Tuning a nanobody against a response regulator-like protein

The starting design is a nanobody that sits against a helical patch and the adjoining loop residues of its target, a C-terminal effector signal transduction response regulator-like superfamily protein from an unclassified Schmittlotzvirus.

Target sequence: MTAEEYERLANEGGKHAAMFRGMAKWCREQEVVSKFTDDDKTIIRSLRRGHPRAEIAMRLAISEAMVSRRILNIWQMIDEPRTNDAGLVFALGRRGLLV

Starting nanobody: QVQLQESGGGLVQAGGSLRLSCTYSGQSFSRNTMGWFRQAPGKERETVATISPDGSRTQYADAVKGRFTISRDNAKDTVYLEMNSLKPEDTAVYYCASLSIGPDDDWPLNWGQGTQVTVSS

Backbone model:
Amino acid sequence: MTAEEYERLANEGGKHAAMFRGMAKWCREQEVVSKFTDDDKTIIRSLRRGHPRAEIAMRLAISEAMVSRRILNIWQMIDEPRTNDAGLVFALGRRGLLV
Amino acid sequence: QVQLQESGGGLVQAGGSLRLSCTYSGQSFSRNTMGWFRQAPGKERETVATISPDGSRTQYADAVKGRFTISRDNAKDTVYLEMNSLKPEDTAVYYCASLSIGPDDDWPLNWGQGTQVTVSS
């Protein structure tokens, strides 16, 4: 069942409307997470733990420039104003997207 | 327990070549990034090269690009460093390491004992 279908059920009203809105939100956030590569997930977990980009790059066997590019792509996927690495972790955490 | 054993170090003239090997004993070799590191006297240990678990990706320090090649053989649980066009500044103790990339935040590094590479001019 899609986020749009859950929203339709919520908009019909009834005693379960809030549950359907919550399910719709969850589906939308799962669609965003589904676009993360395995590298993206590793980067997100590592940033949450405070690892510097250089260490992340070493362990992924990619350049720091590539880590930076993946971080930019993650910002674009969540469609929020870009800040810094701590801000990304905060934004992802607020939305339940930390993997 | 994970154990790493380097071999292949020695004394070589500038412009020469060496091939280092590192055997890994333990579980999950094919799930780890492997790396070669080096430490010259009075300097900090530095990354030389890393290779992804399946071998599809490699990364090198700028100072060794084009001269060194990292590779792995997951059937033999072994990682290699082919060193060509050696320079005196490559003189160091070379260490093999395994680097976890799993979902845990406990990113253990397991080190070998090191092998001396000395490049004379």

Residues are numbered sequentially along each chain, without an antibody numbering scheme. All structures and effects on binding described here are computed predictions, and none has been tested experimentally.

Target R59 lies at the center of the interface. Binder T33 in CDR1 hydrogen-bonds to its backbone, while CDR3 surrounds it with L99, S100, I101 and W107. Next door, target M58 rests against framework residues F37 and T47 and against T50 in CDR2. CDR2 also covers target A61 to S63, and its R57 forms a salt bridge with target D39. Each trial mutates the baseline, meaning the best design so far, and is compared with it.

Trial 1 combines T33→D in CDR1 with S52→G in CDR2, and ranks far lower. The model finds no reliable pose. Binder T33 normally lies against target R59 and bonds to its backbone, whereas S52 only grazes target A61. Aspartate cannot donate a hydrogen bond as threonine can, and glycine loosens a loop, so either could be responsible.

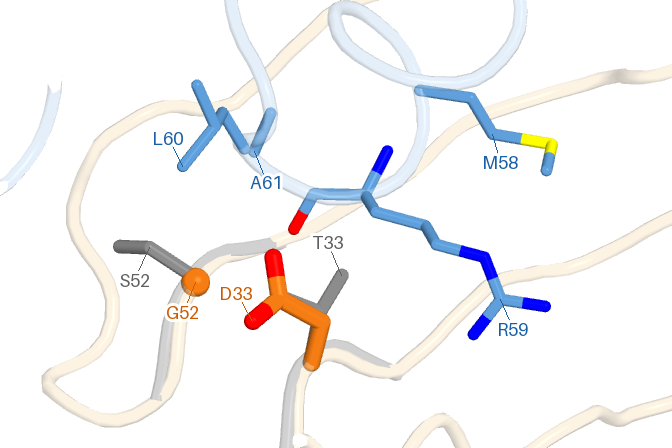
T33→D and S52→G overlaid on the earlier pose near target M58 to A61, with old side chains gray, new ones orange and target residues blue. The close-ups each come from a single predicted structure, whose polar contacts are dashed; the text goes by what most predictions agree on, which may be fewer bonds.

Trial 2 pairs R57→L in CDR2 with S100→W in CDR3 and falls far below the baseline, with no dependable pose. Leucine cannot reproduce the salt bridge to target D39 or arginine's side-chain hydrogen bonding. Tryptophan adds considerable bulk where the binder's backbone bonds to target R59. The two effects cannot be separated here.

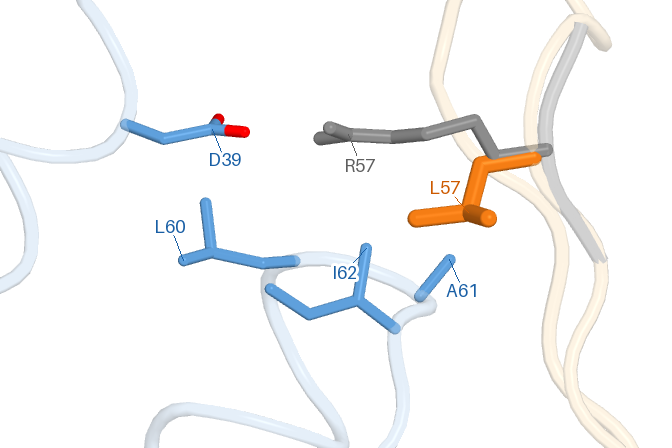
R57→L laid onto the earlier pose, with target D39, L60, A61 and I62.

In trial 3, T50→D in CDR2 and I101→E in CDR3 rank far lower, and the pose is uncertain. Binder T50 had rested on target M58 and bonded to its backbone, while I101 lay against target R59. An acid near arginine may look attractive, but both mutations put charge where uncharged side chains packed, possibly at a cost in shed water.

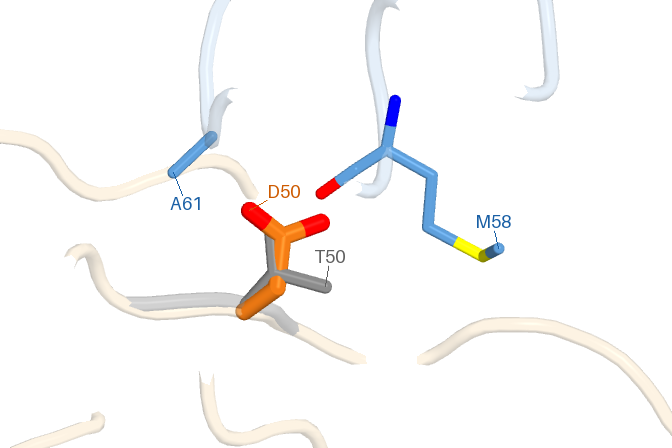
T50→D laid onto the earlier pose beside target M58 and A61.

Trial 4 makes S100→T, which ranks lower. The backbone hydrogen bond to target R59 survives, but neighboring binder L99 loses its packing on target M58 and R59. Threonine's branch close to the backbone may nudge this part of CDR3 out of position.

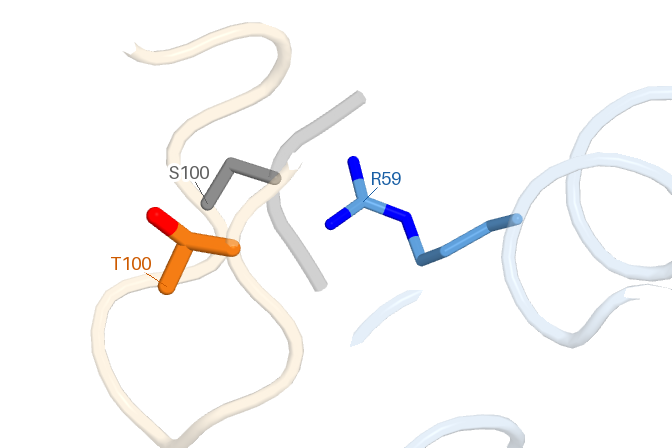
S100→T and target R59.

Trial 5, D105→Y in CDR3, ranks about level with the baseline and is not kept. Aspartate's salt bridge to target R49 gives way to a glancing tyrosine contact, and binder I101 comes off target R59. That salt bridge apparently contributes little to predicted binding.

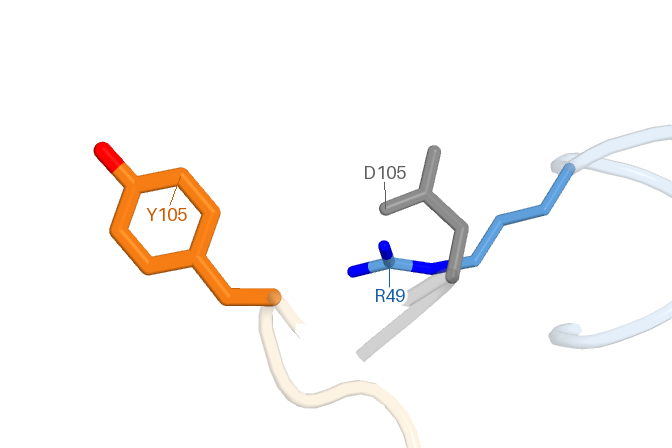
D105→Y beside target R49, with the old binder laid onto the new pose.

With R57→G, trial 6 ranks far lower and yields no trustworthy pose. Glycine removes the side chain that paired with target D39, bonded to the backbone of L60 and lay across A61 and I62. Since this is the only mutation, it suggests that the arginine anchors CDR2.

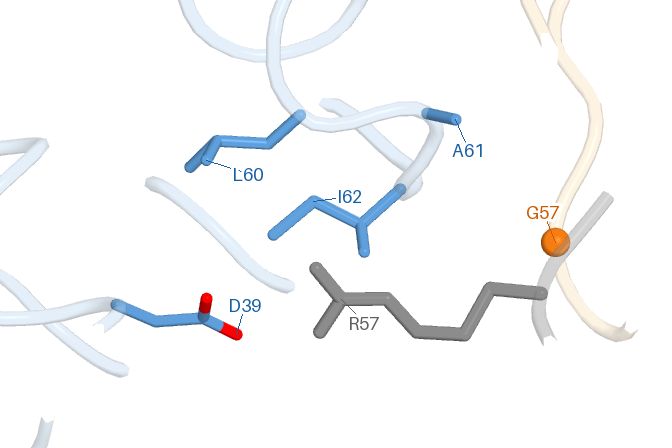
R57→G with target D39, L60, A61 and I62.

Trial 7 introduces S52→Y and I101→F, and the pair ranks lower. Tyrosine packs against target L60 and A61, where serine made only a faint contact, and phenylalanine keeps isoleucine's contact with target R59. These contacts do not account for the drop.

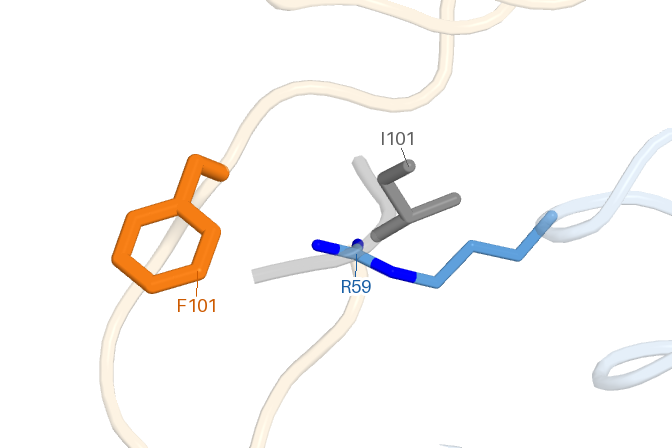
I101→F beside target R59, with the old binder laid onto the new pose.

Trial 8 brings together S52→L and S100→P, and ranks higher. Leucine settles against target L60 and A61, offering a nonpolar surface to nonpolar partners. Proline keeps the backbone hydrogen bond to target R59 and may stiffen CDR3 in a useful shape. Elsewhere, binder T50 gains packing on target A61, binder R57 bonds to the A61 backbone, and binder D106 reaches target R49. Neither mutation can be credited alone, and both enter the baseline.

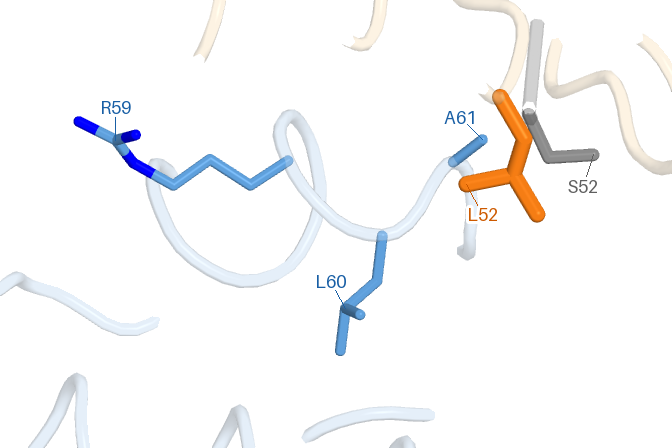
S52→L with target R59, L60 and A61.

In trial 9, P108→I in CDR3 ranks higher. Proline had no steady contact with the target, and isoleucine only brushes R59. The notable change is next door, where binder W107 gains packing on target T42, R45 and S46. Meanwhile binder L99 leaves target M58, and binder P103 and D106 lose contacts with target R49. Removing the proline may let the loop seat its tryptophan better, and I108 is carried forward.

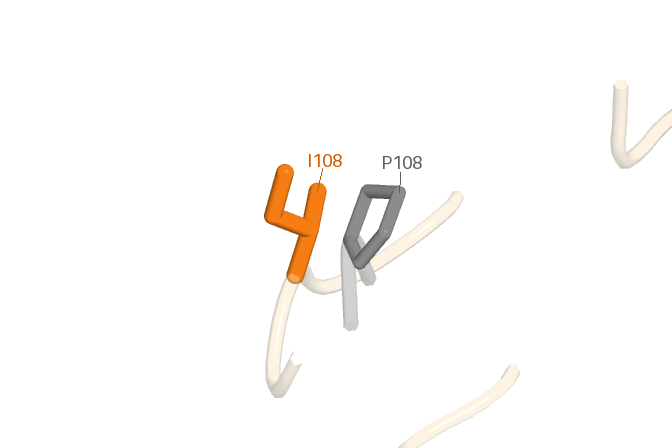
P108→I, with no target residue close enough to be drawn.

Trial 10 tests L52→T with G102→V in CDR3, and comes out lower. The smaller threonine barely reaches target L60 and A61, while valine adds only a light touch on R59. Binder R57 loses its bond to target A61, and W107 withdraws from target T42 and R45. New packing elsewhere, including on target M58, apparently does not compensate, though either mutation could cause the decline.

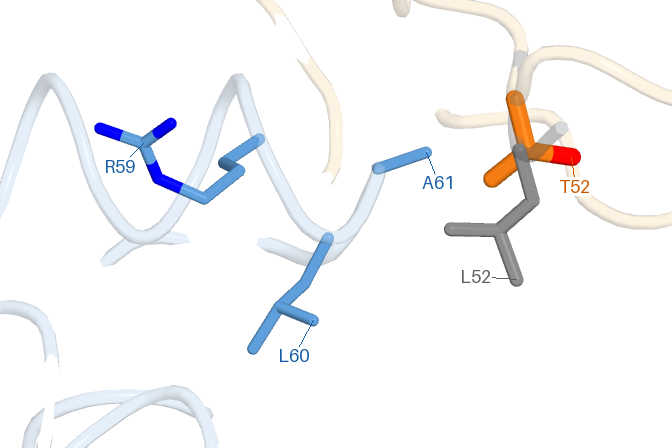
L52→T with target R59, L60 and A61.

R57→Y, in trial 11, ranks far lower, and the model cannot settle on a pose. Tyrosine is large and can hydrogen-bond, but it offers target D39 no positive charge and is unlikely to match arginine's bonds to the backbone of target L60 and A61. Bulk alone seems insufficient here.

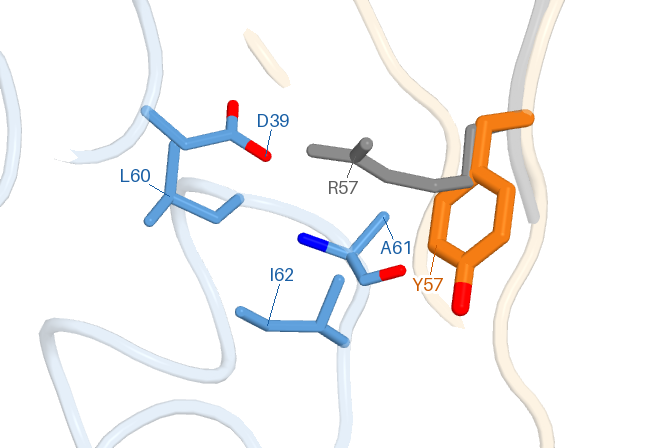
R57→Y laid onto the earlier pose, with target D39, L60, A61 and I62.

Trial 12 makes W107→F and ranks lower. Phenylalanine retains packing on target H51 and R59, along with the backbone bond to R59, but gives up T42, R45, S46 and R49. Although binder L99 regains target M58, the smaller ring seems unable to span the helical surface that tryptophan covers.

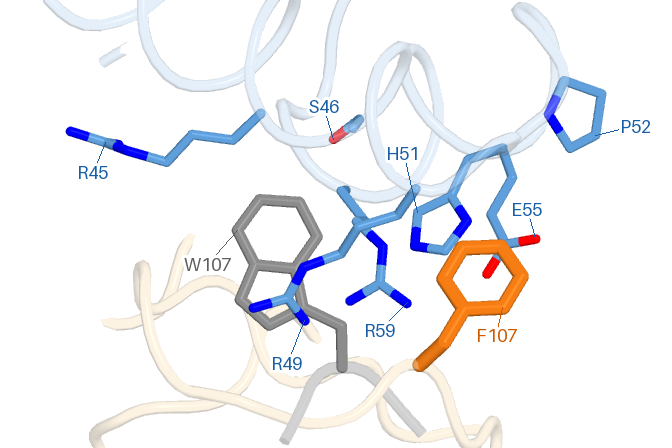
W107→F among target R45, S46, R49, H51, E55 and R59.

In trial 13, T50→N and R57→K together rank far lower, leaving no convincing pose. Asparagine puts a more polar group where threonine packed on target M58 and A61. Lysine keeps the charge but lacks arginine's flat, branched tip, which may be needed to engage target D39 and the nearby backbone at once. The pairing leaves this unresolved.

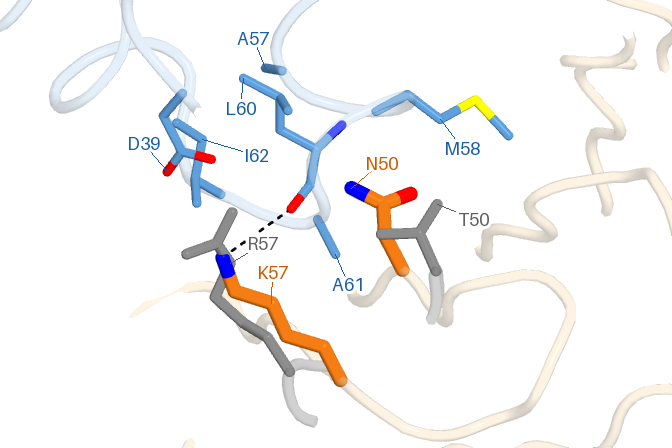
R57→K and T50→N near target D39, M58, L60, A61 and I62.

Trial 14, L99→R in CDR3, lands far below the baseline. Leucine packed on target R59, and arginine extends that to M58 and E55, forming a salt bridge with the latter. Binder I101 and G102 also gain backbone bonds to target R59, but W107 loses target T42, R45 and R49. A positive charge beside R59 and a shifted tryptophan plausibly outweigh the new contacts.

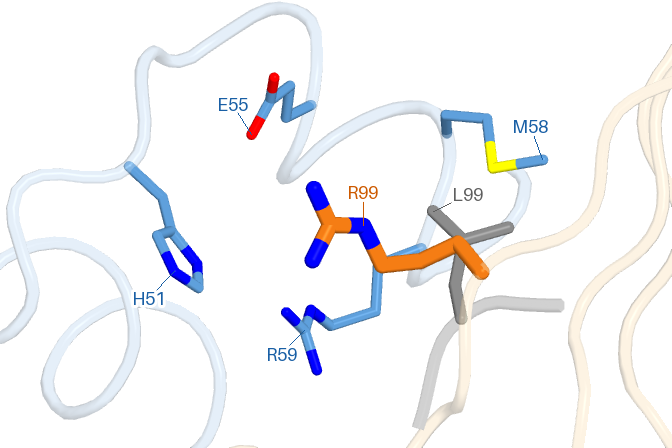
L99→R with target H51, E55, M58 and R59.

Trial 15 combines I51→R in CDR2 with L99→K and ranks far lower. Position 51 only skims target A61, before and after. Lysine, like arginine at 99, packs on target E55, M58 and R59 and forms the E55 salt bridge, while binder R57, P103 and W107 each lose contact with part of the target. This fits a poor tolerance for positive charge at 99, although R51 may contribute.

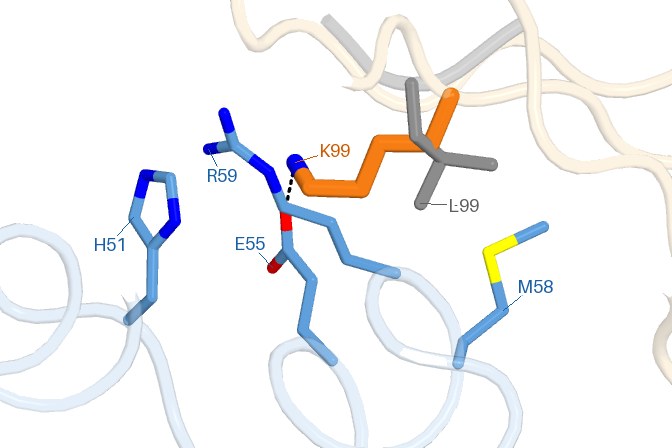
L99→K with target H51, E55, M58 and R59.

With T33→S and T50→V, trial 16 ranks lower. Serine preserves both the hydrogen bond and the packing at target R59. Valine stays on target A61 but loses M58, and binder D105 gains a backbone bond to target R49. The lost methionine contact is a possible cause, though serine's missing methyl group could also matter.

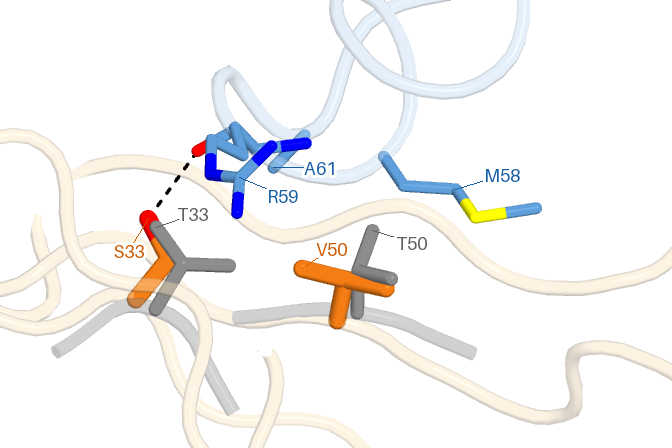
T50→V and T33→S with target M58, R59 and A61.

Trial 17, L52→F, leaves the ranking essentially unchanged, so leucine stays. The ring packs on target L60 but no longer on A61. Binder T50 and R57 also lose their A61 contacts, and W107 leaves target T42. The position appears to tolerate a larger nonpolar side chain without profiting from it.

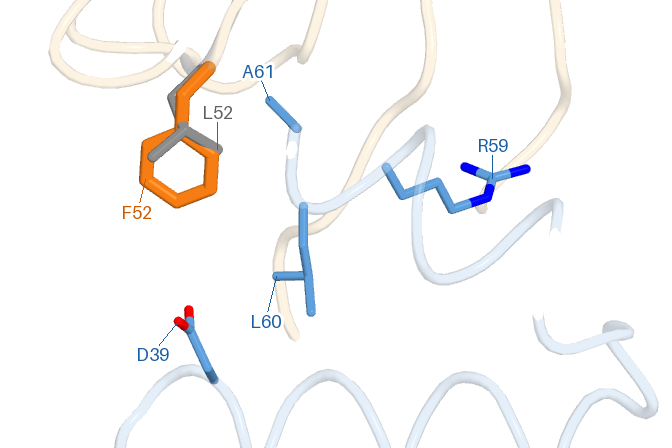
L52→F with target D39, R59, L60 and A61.

Trial 18 makes L109→I in CDR3, which ranks higher and joins the baseline. Both side chains only graze target E55 and R59, so the contacts offer no explanation. Isoleucine's different branching might help support the loop.

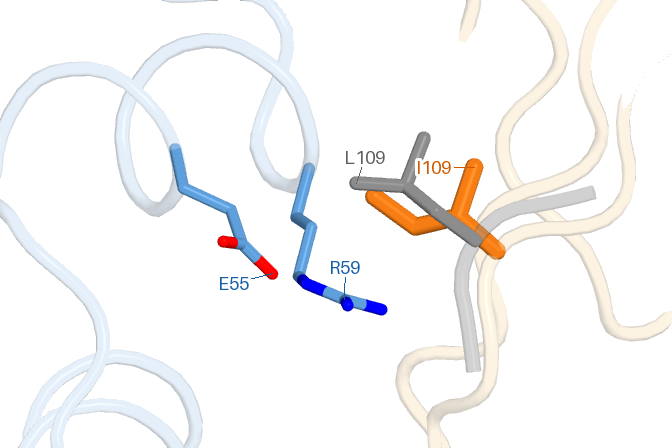
L109→I near target E55 and R59.

The best design overall carries S52→L, S100→P, P108→I and L109→I. It ranks far higher than the starting nanobody, and its interface is predicted with confidence.

Final nanobody: QVQLQESGGGLVQAGGSLRLSCTYSGQSFSRNTMGWFRQAPGKERETVATILPDGSRTQYADAVKGRFTISRDNAKDTVYLEMNSLKPEDTAVYYCASLPIGPDDDWIINWGQGTQVTVSS

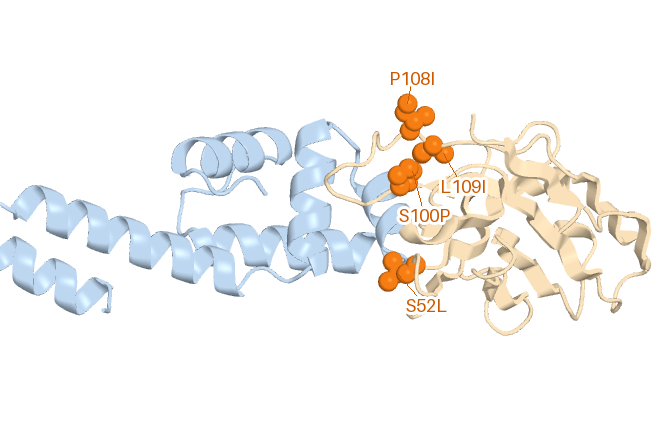
The final complex, with the target pale blue, the binder pale orange and side chains that differ from the start as orange spheres.

For this target, the predictions favor a binder that encloses R59 with largely uncharged residues: threonine at 33, leucine at 99, isoleucine at 101, and backbone hydrogen bonds from 100 and 107. They favor arginine at binder 57, bridging target D39 and the backbone of L60 and A61, and tryptophan at 107, spread across the helix from target T42 to R49. Binder F37 and T50 cover target M58, while a sizable nonpolar residue at 52 suits target L60 and A61. Proline at 100, introduced together with that leucine, and isoleucines at 108 and 109 are also favored, perhaps for shaping CDR3.

The predictions argue against replacing binder R57, shrinking W107, or placing threonine at 100 or a positive charge at 99. Acids at 33, 50 and 101 also look risky, though each was tried only alongside another mutation. An added salt bridge is no guarantee of better predicted binding, especially if it disturbs the packing around it.